Engineer: What surface does this nanobody cover on the Corynebacterium acyl carrier protein? Here is the target: MLLLMTSIDSPDSGIERRTADLKTLAGILQDTTGVDASEITPDTNLVEDLHISSLSLIETTVRAEEALGVQLEDEHVLSFNTVGDFLDYVDGLRVLSAREKTGAQ

And the starting binder: QVQLQESGGGLVQPGGSLRLSCIASGRTSSIFIMGWFRQVPGKERTFVSGISWRNSITYYVNSVKGRFTISRDRAKNTVYLQMNSLKPEDTAVYYCAAYPIGEVDGYWGQGTQVTVSS

Here is the predicted structure of the unmutated complex.
Amino acid sequence: MLLLMTSIDSPDSGIERRTADLKTLAGILQDTTGVDASEITPDTNLVEDLHISSLSLIETTVRAEEALGVQLEDEHVLSFNTVGDFLDYVDGLRVLSAREKTGAQ
Amino acid sequence: QVQLQESGGGLVQPGGSLRLSCIASGRTSSIFIMGWFRQVPGKERTFVSGISWRNSITYYVNSVKGRFTISRDRAKNTVYLQMNSLKPEDTAVYYCAAYPIGEVDGYWGQGTQVTVSS
């Protein structure tokens, strides 16, 4: 069944999306760092907890763009400290992009 | 819950500058992004600029890049929009918006009028 994935624009949709994004990002980070995805939280530090290299972080970014359907800029991603910073960036792109597209014309 | 108060709008000639301010009050602890939208009568509200609260990442619509600068003062729960090189097409009501973590819809101010005309 190909269902149009238009959920109603509601507060529940935003909370569910952030939770799903964390799960997706944690899975990618498990693949690029070896840390169990279940141990990855928004407070997890990318360098100090995951020991991620800049190359691995860029690789994570490429996979996240595909999995999350967003366009991420490397210069911003390389400045992040925590997984939460990554999630905030994705959320910001989605909320602001949706508003821009709706009201641009 | 969250109240937003804009200020700084007014009448200015083309090429002029204005600085908008927006103060957030109430339950502000979960706000992760604030920004500005604008609306011309008879049209839908459109995005102008945004700023992430924790890490200062900024967002701009292409038509304002290089002319507008968004900034914030976290201690005052205030976001600013410095608007330079204003054009008649920038004429609109400017609304401040604030988005708490996990919410799709944000909180909105009442708007401040910006009019650019010769």

Analyst: Mainly one helical face, where the target's Y89, G92, L93, V95 and L96 form a largely nonpolar patch bordered by D88, D91, R99 and E100. CDR3 also reaches the target's N-terminal stretch. Numbering is sequential along each chain, rather than following an antibody scheme. All structures and outcomes here are computed, not measured.

Engineer: Which way do I57V and G102T shift affinity?

Analyst: Downward, by prediction. The variant has no reliable binding pose. I57 lies against target H76, F80 and Y89, while G102 makes a backbone hydrogen bond with target I15. Valine may underfill the first site, or threonine may crowd the second.

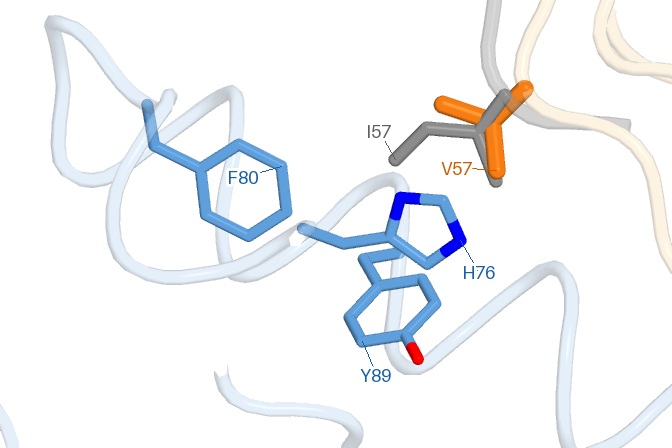
I57V near target H76, F80 and Y89, with the old side chain gray, the new one orange and target residues blue. Each close-up shows one of several predicted models, with close polar atoms joined by dashes; only those that persist from model to model count as bonds in the text.

Engineer: Say we put V104Y into CDR3. Gain, loss or no real change?

Analyst: A predicted gain. Valine touches only target S13. Tyrosine reaches target G14, R17 and V95 and hydrogen-bonds to R17, so its length and polar tip probably help. This becomes the working design.

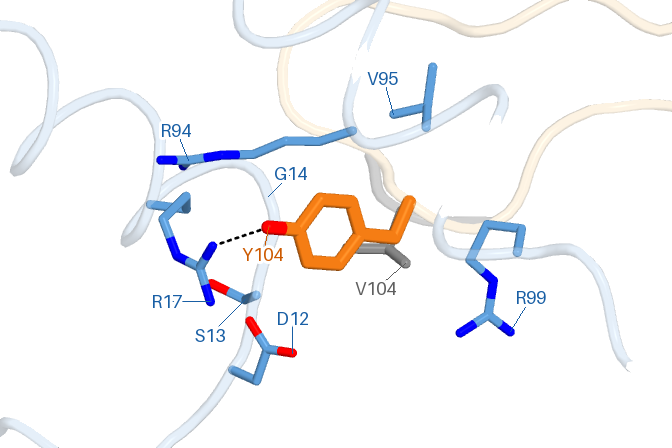
V104Y with target S13, G14, R17 and V95.

Engineer: Should I expect Y104K with D105Y to leave binding intact?

Analyst: No, predicted binding is far worse, and no dependable pose emerges. The pair removes both the new ring and D105's salt bridge to target R99. Lysine may also be unwelcome near the target's arginines.

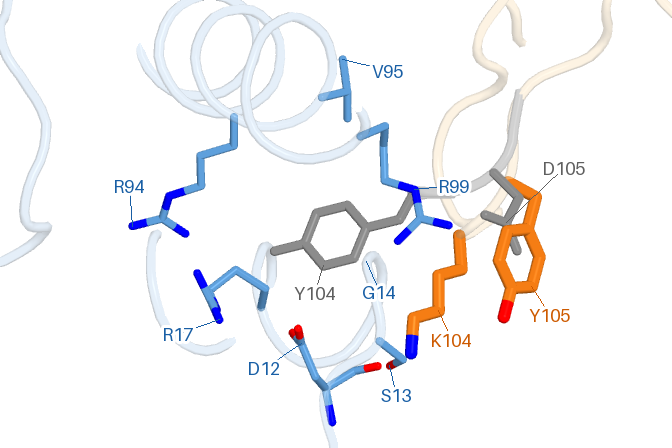
Y104K and D105Y, overlaid on the earlier pose, near target R17, V95 and R99.

Engineer: In which direction does F32L move affinity?

Analyst: Down; affinity likely drops. In this design the CDR1 phenylalanine spans target D88, D91, G92 and V95. Leucine may cover too little of that stretch, though the pose is too uncertain to tell.

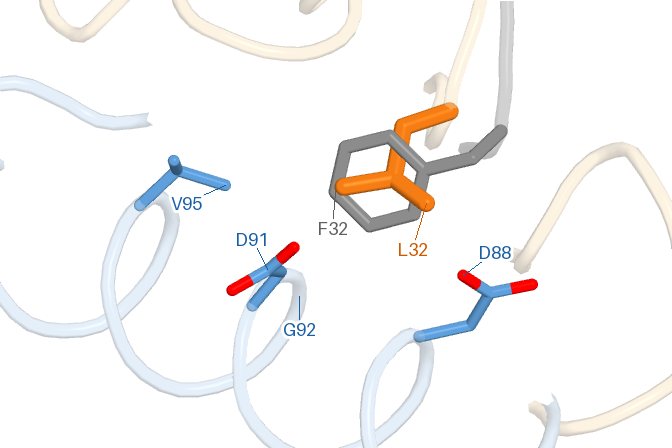
F32L with target D88, D91, G92 and V95.

Engineer: Do F32Y, Y59R and G102F bring a gain or a loss?

Analyst: A large predicted loss, with no trustworthy pose. Y59 in CDR2 covers target Y89, G92, L93 and L96, an awkward place for arginine's charge. But F32 also gains a hydroxyl, and a ring replaces the glycine beside target G14 and I15, so the blame can't be assigned.

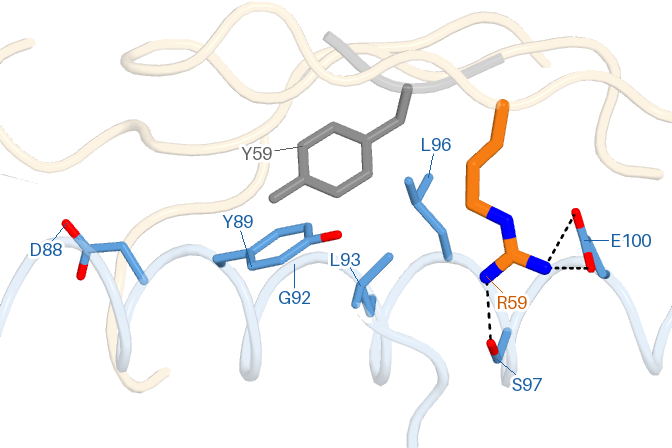
Y59R with target Y89, G92, L93 and L96.

Engineer: Would S52W with S56G change binding?

Analyst: Yes, for the better in the model, and both are kept. Neither CDR2 serine has a steady contact. W52 now hydrogen-bonds to the backbone of target D88 and rests against D88, Y89, G92 and L93, plausibly filling unused space. G56 makes no lasting contact but could help the loop bend. The pose shifts: F32 leaves target V95, and R54 loses both its salt bridge to target D88 and its proximity to the like-charged target R18.

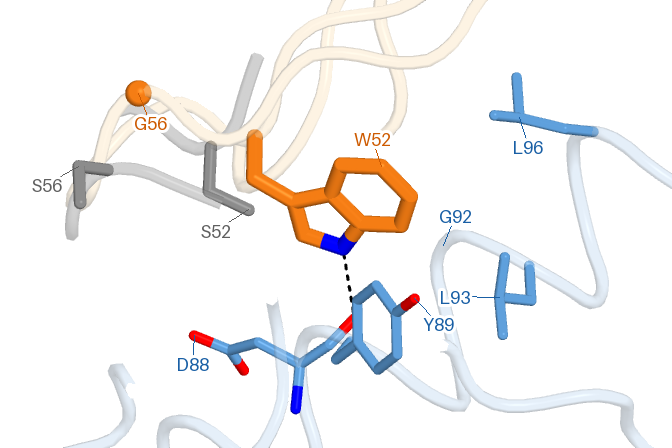
S52W and S56G with target D88, Y89, G92 and L93.

Engineer: Where do F32W and R54M send affinity?

Analyst: Sharply downward, by prediction, and the binder finds no convincing placement. Tryptophan may be too bulky where F32 meets target D88, D91 and G92. R54 only grazes target D85, but its charge could still matter near that acidic edge.

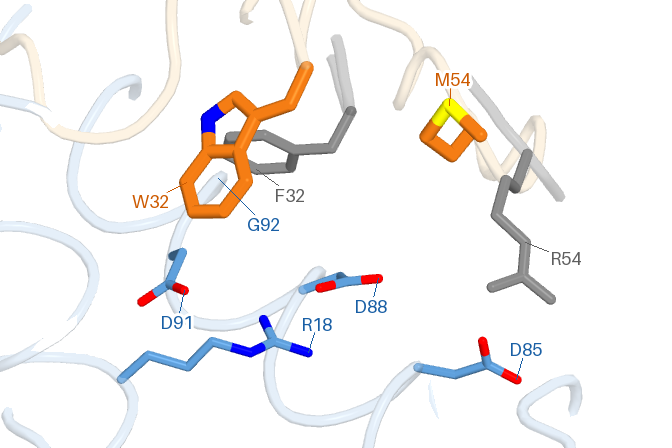
F32W and R54M with target D85, D88, D91 and G92.

Engineer: Suppose we make R54I and G102R. Gain or loss?

Analyst: A large computed loss, again without a settled pose. R54 is marginal at target D85, and G102 only brushes target S10, P11, G14 and I15. Such light contacts explain little, though glycine may allow a loop shape that arginine can't.

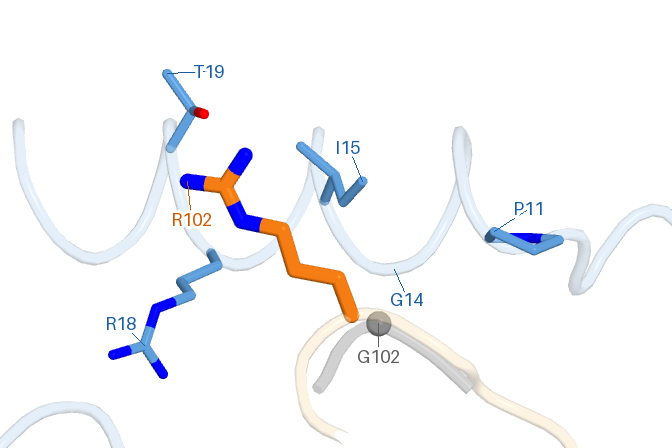
G102R, overlaid on the earlier pose, near target P11, G14, I15 and R18.

Engineer: Does Y104N leave binding intact?

Analyst: No, it is predicted to be much weaker. Here the tyrosine hydrogen-bonds to target D91 and touches V95. Asparagine instead bonds to the backbone of target G14, the pose moves, and binder E44 loses its salt bridge to target K101. One small polar contact apparently can't replace the tyrosine's reach.

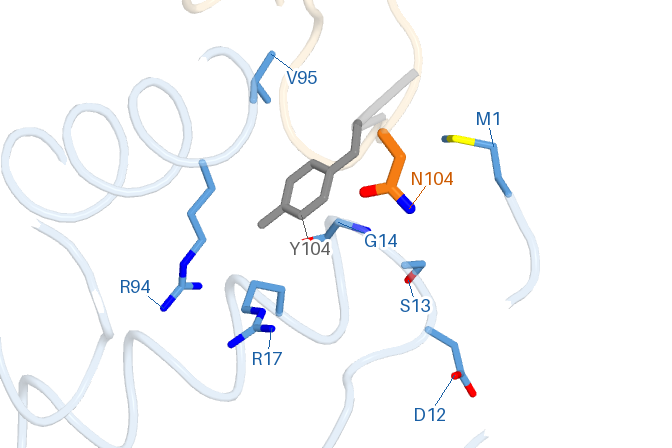
Y104N with target G14, R17 and V95.

Engineer: Which way does F32L shift affinity in the present working design?

Analyst: Upward; affinity likely rises, and L32 stays. Leucine keeps target D88 and D91 but releases G92. As the pose adjusts, R54 regains its salt bridge to target D88, and Y59 and V61 engage target E100, while the E44 salt bridge and W52's packing against D88 go. The same replacement fared worse before W52 and G56 arrived, so the preferred size here seems to depend on the neighbors.

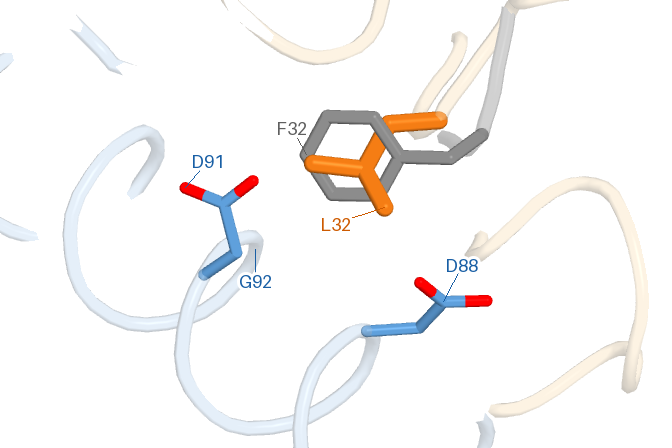
F32L with target D88, D91 and G92.

Engineer: Is I101T a gain, a loss or neither?

Analyst: A predicted loss. This CDR3 isoleucine skims target R18, D88 and D91, whereas threonine skims only D91. The shorter side chain probably falls short of the surface.

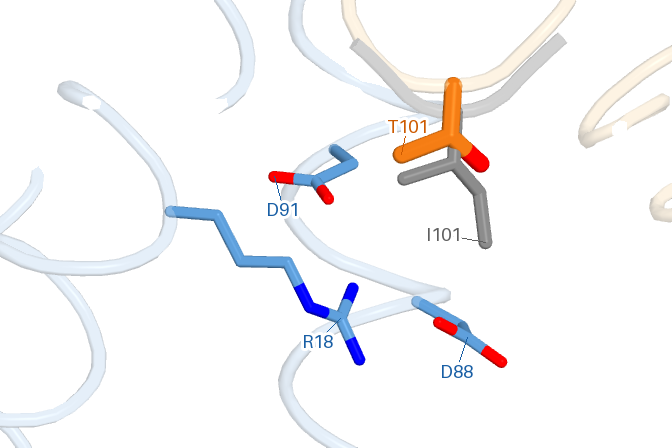
I101T with target R18, D88 and D91.

Engineer: Should I33V, M34I and I101Y change binding?

Analyst: Yes, modelled binding improves, and all three are carried forward. Y101 leans on target D88 and hydrogen-bonds to it, fitting the idea that this position rewards reach. V33 keeps target L96 but gives up G92, which binder L32 picks up. Position 34 has no steady contact either way. The tyrosine is a plausible contributor, but it isn't isolated.

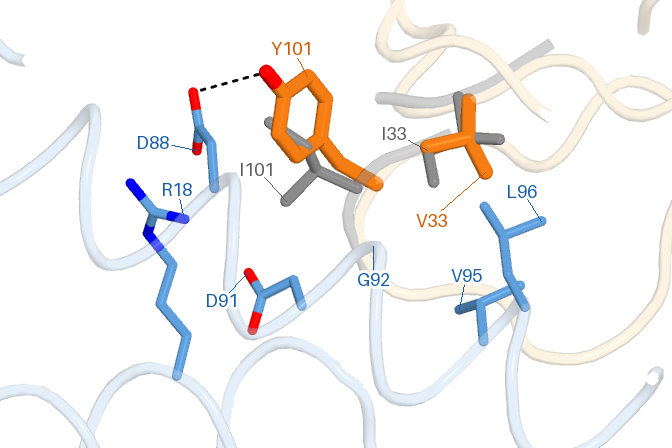
I33V and I101Y with target D88, D91, G92 and L96.

Engineer: What direction for N55K, I57A and Y104E?

Analyst: Neither; affinity is likely about unchanged, so the working design stands. N55 hardly reaches target F80, while K55 contacts F80 and D85 and hydrogen-bonds to N81. A57 loses F80. E104 retains a backbone hydrogen bond to target R99 and adds a bond to S13. With small additions from binder W52, T58 and Y59, gains may offset losses.

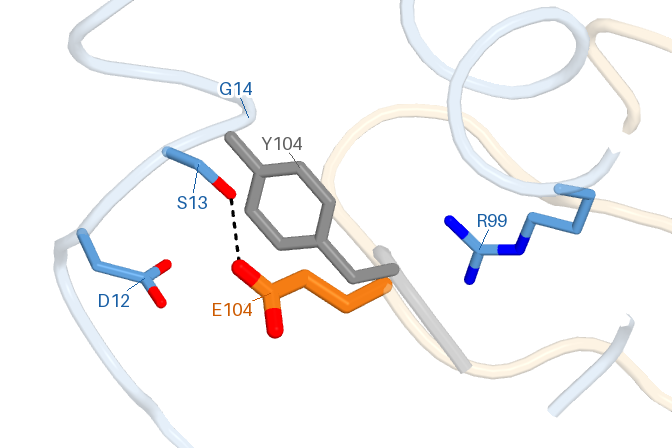
Y104E with target S13, G14 and R99.

Engineer: Say we introduce S30E and Y59L. Gain or loss?

Analyst: A gain in the prediction, and both join the working design. Position 30 has no steady contact before or after. Y59 contacts target L96 and hydrogen-bonds to E100, whereas leucine only brushes target E73, L93 and L96. Elsewhere, V33 gains target G92, F37 gains L96, and T58 makes a backbone hydrogen bond to H76, while L32, V61 and Y99 each lose a contact. These trades don't clearly explain the improvement.

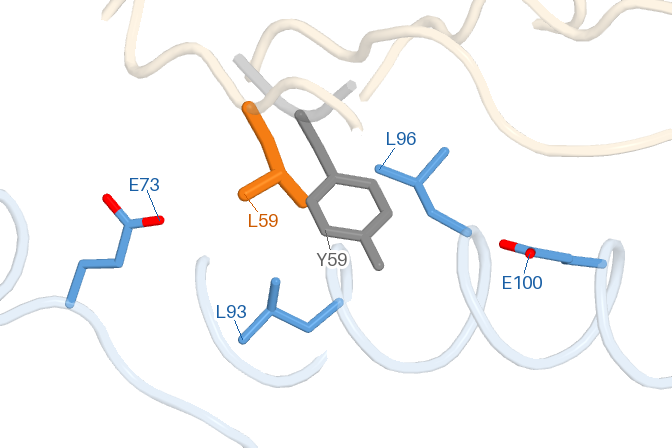
Y59L with target E73, L93, L96 and E100.

Engineer: Would binding survive Y99D, Y101I and G102R intact?

Analyst: No, it is predicted to be far worse. D99 gains a salt bridge to target R99 but loses the tyrosine's contact with L96. I101 trades the hydrogen bond to target D88 for a backbone bond to G14. R102 settles against target I15, and binder Y104 loses target S13 and G14. The new polar links apparently don't repay the lost aromatic contacts.

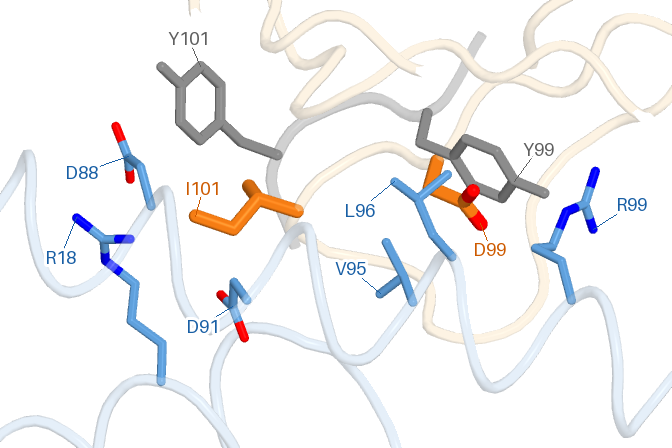
Y99D and Y101I with target D88, V95, L96 and R99.

Engineer: Which way do L32D, G102N and Y104V move affinity?

Analyst: Steeply down, by prediction, with no credible pose. Aspartate would face target D88 and D91, where repulsion is likely. The variant also gives up the flexible glycine and the tyrosine lying against target S13 and G14, so any of the three could contribute.

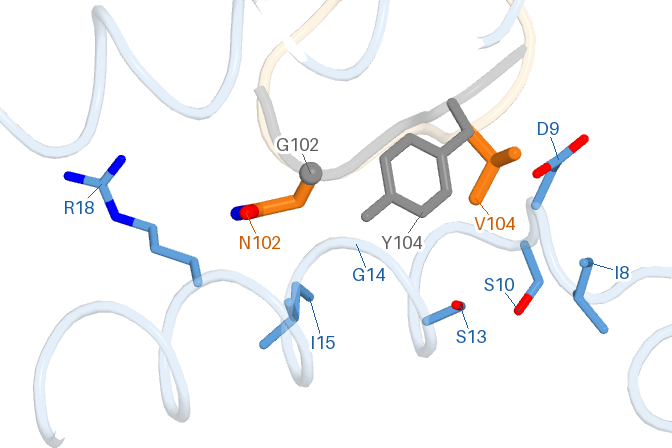
Y104V and G102N, overlaid on the earlier pose, near target S13, G14 and I15.

Engineer: And Y99L alone: gain, loss or no real change?

Analyst: A large predicted loss. The CDR3 tyrosine covers target V95 and L96, while leucine keeps only V95. Aspartate also lost L96, which suggests that this position needs the ring's breadth, beyond simply being nonpolar.

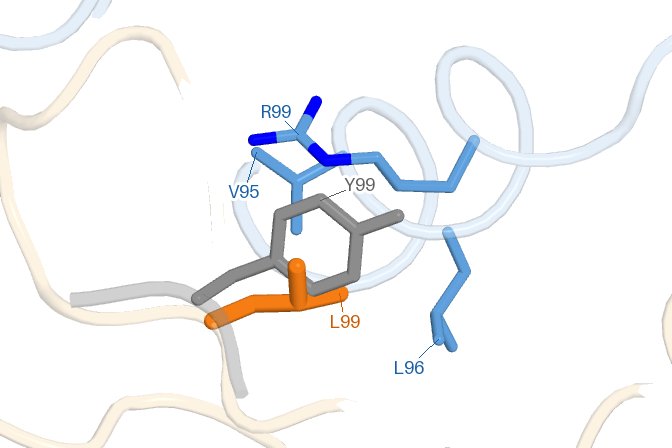
Y99L with target V95, L96 and R99.

Engineer: Which design comes out best overall?

Analyst: The one carrying S30E, F32L, I33V, M34I, S52W, S56G, Y59L, I101Y and V104Y. Its modelled interface is confident, and it is predicted to bind far better than the start: QVQLQESGGGLVQPGGSLRLSCIASGRTSEILVIGWFRQVPGKERTFVSGIWWRNGITLYVNSVKGRFTISRDRAKNTVYLQMNSLKPEDTAVYYCAAYPYGEYDGYWGQGTQVTVSS

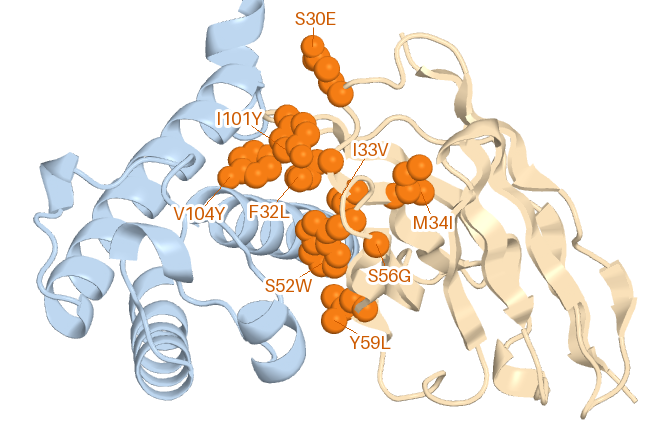
The final complex, with the target pale blue, the binder pale orange and side chains that differ from the start as orange spheres.

Engineer: What does this target want from a binder?

Analyst: The predictions favor broad nonpolar coverage of the helix, with hydrogen bonds at its edge. Binder V33, F37, F47 and Y99 surround target L96, and Y99 also covers V95. W52 lies over target Y89, G92 and L93, with I57 against H76, F80 and Y89. Both W52 and Y101 hydrogen-bond to target D88. Position 32 favors leucine once W52 and G56 are present, and position 104 favors tyrosine, although glutamate is tolerated alongside other replacements.

The predictions argue against shrinking Y99, or putting a short side chain at 101 or 104. They also counsel caution over an acid at 32 or replacing G102 or R54: every such variant fares worse, though always with other replacements present.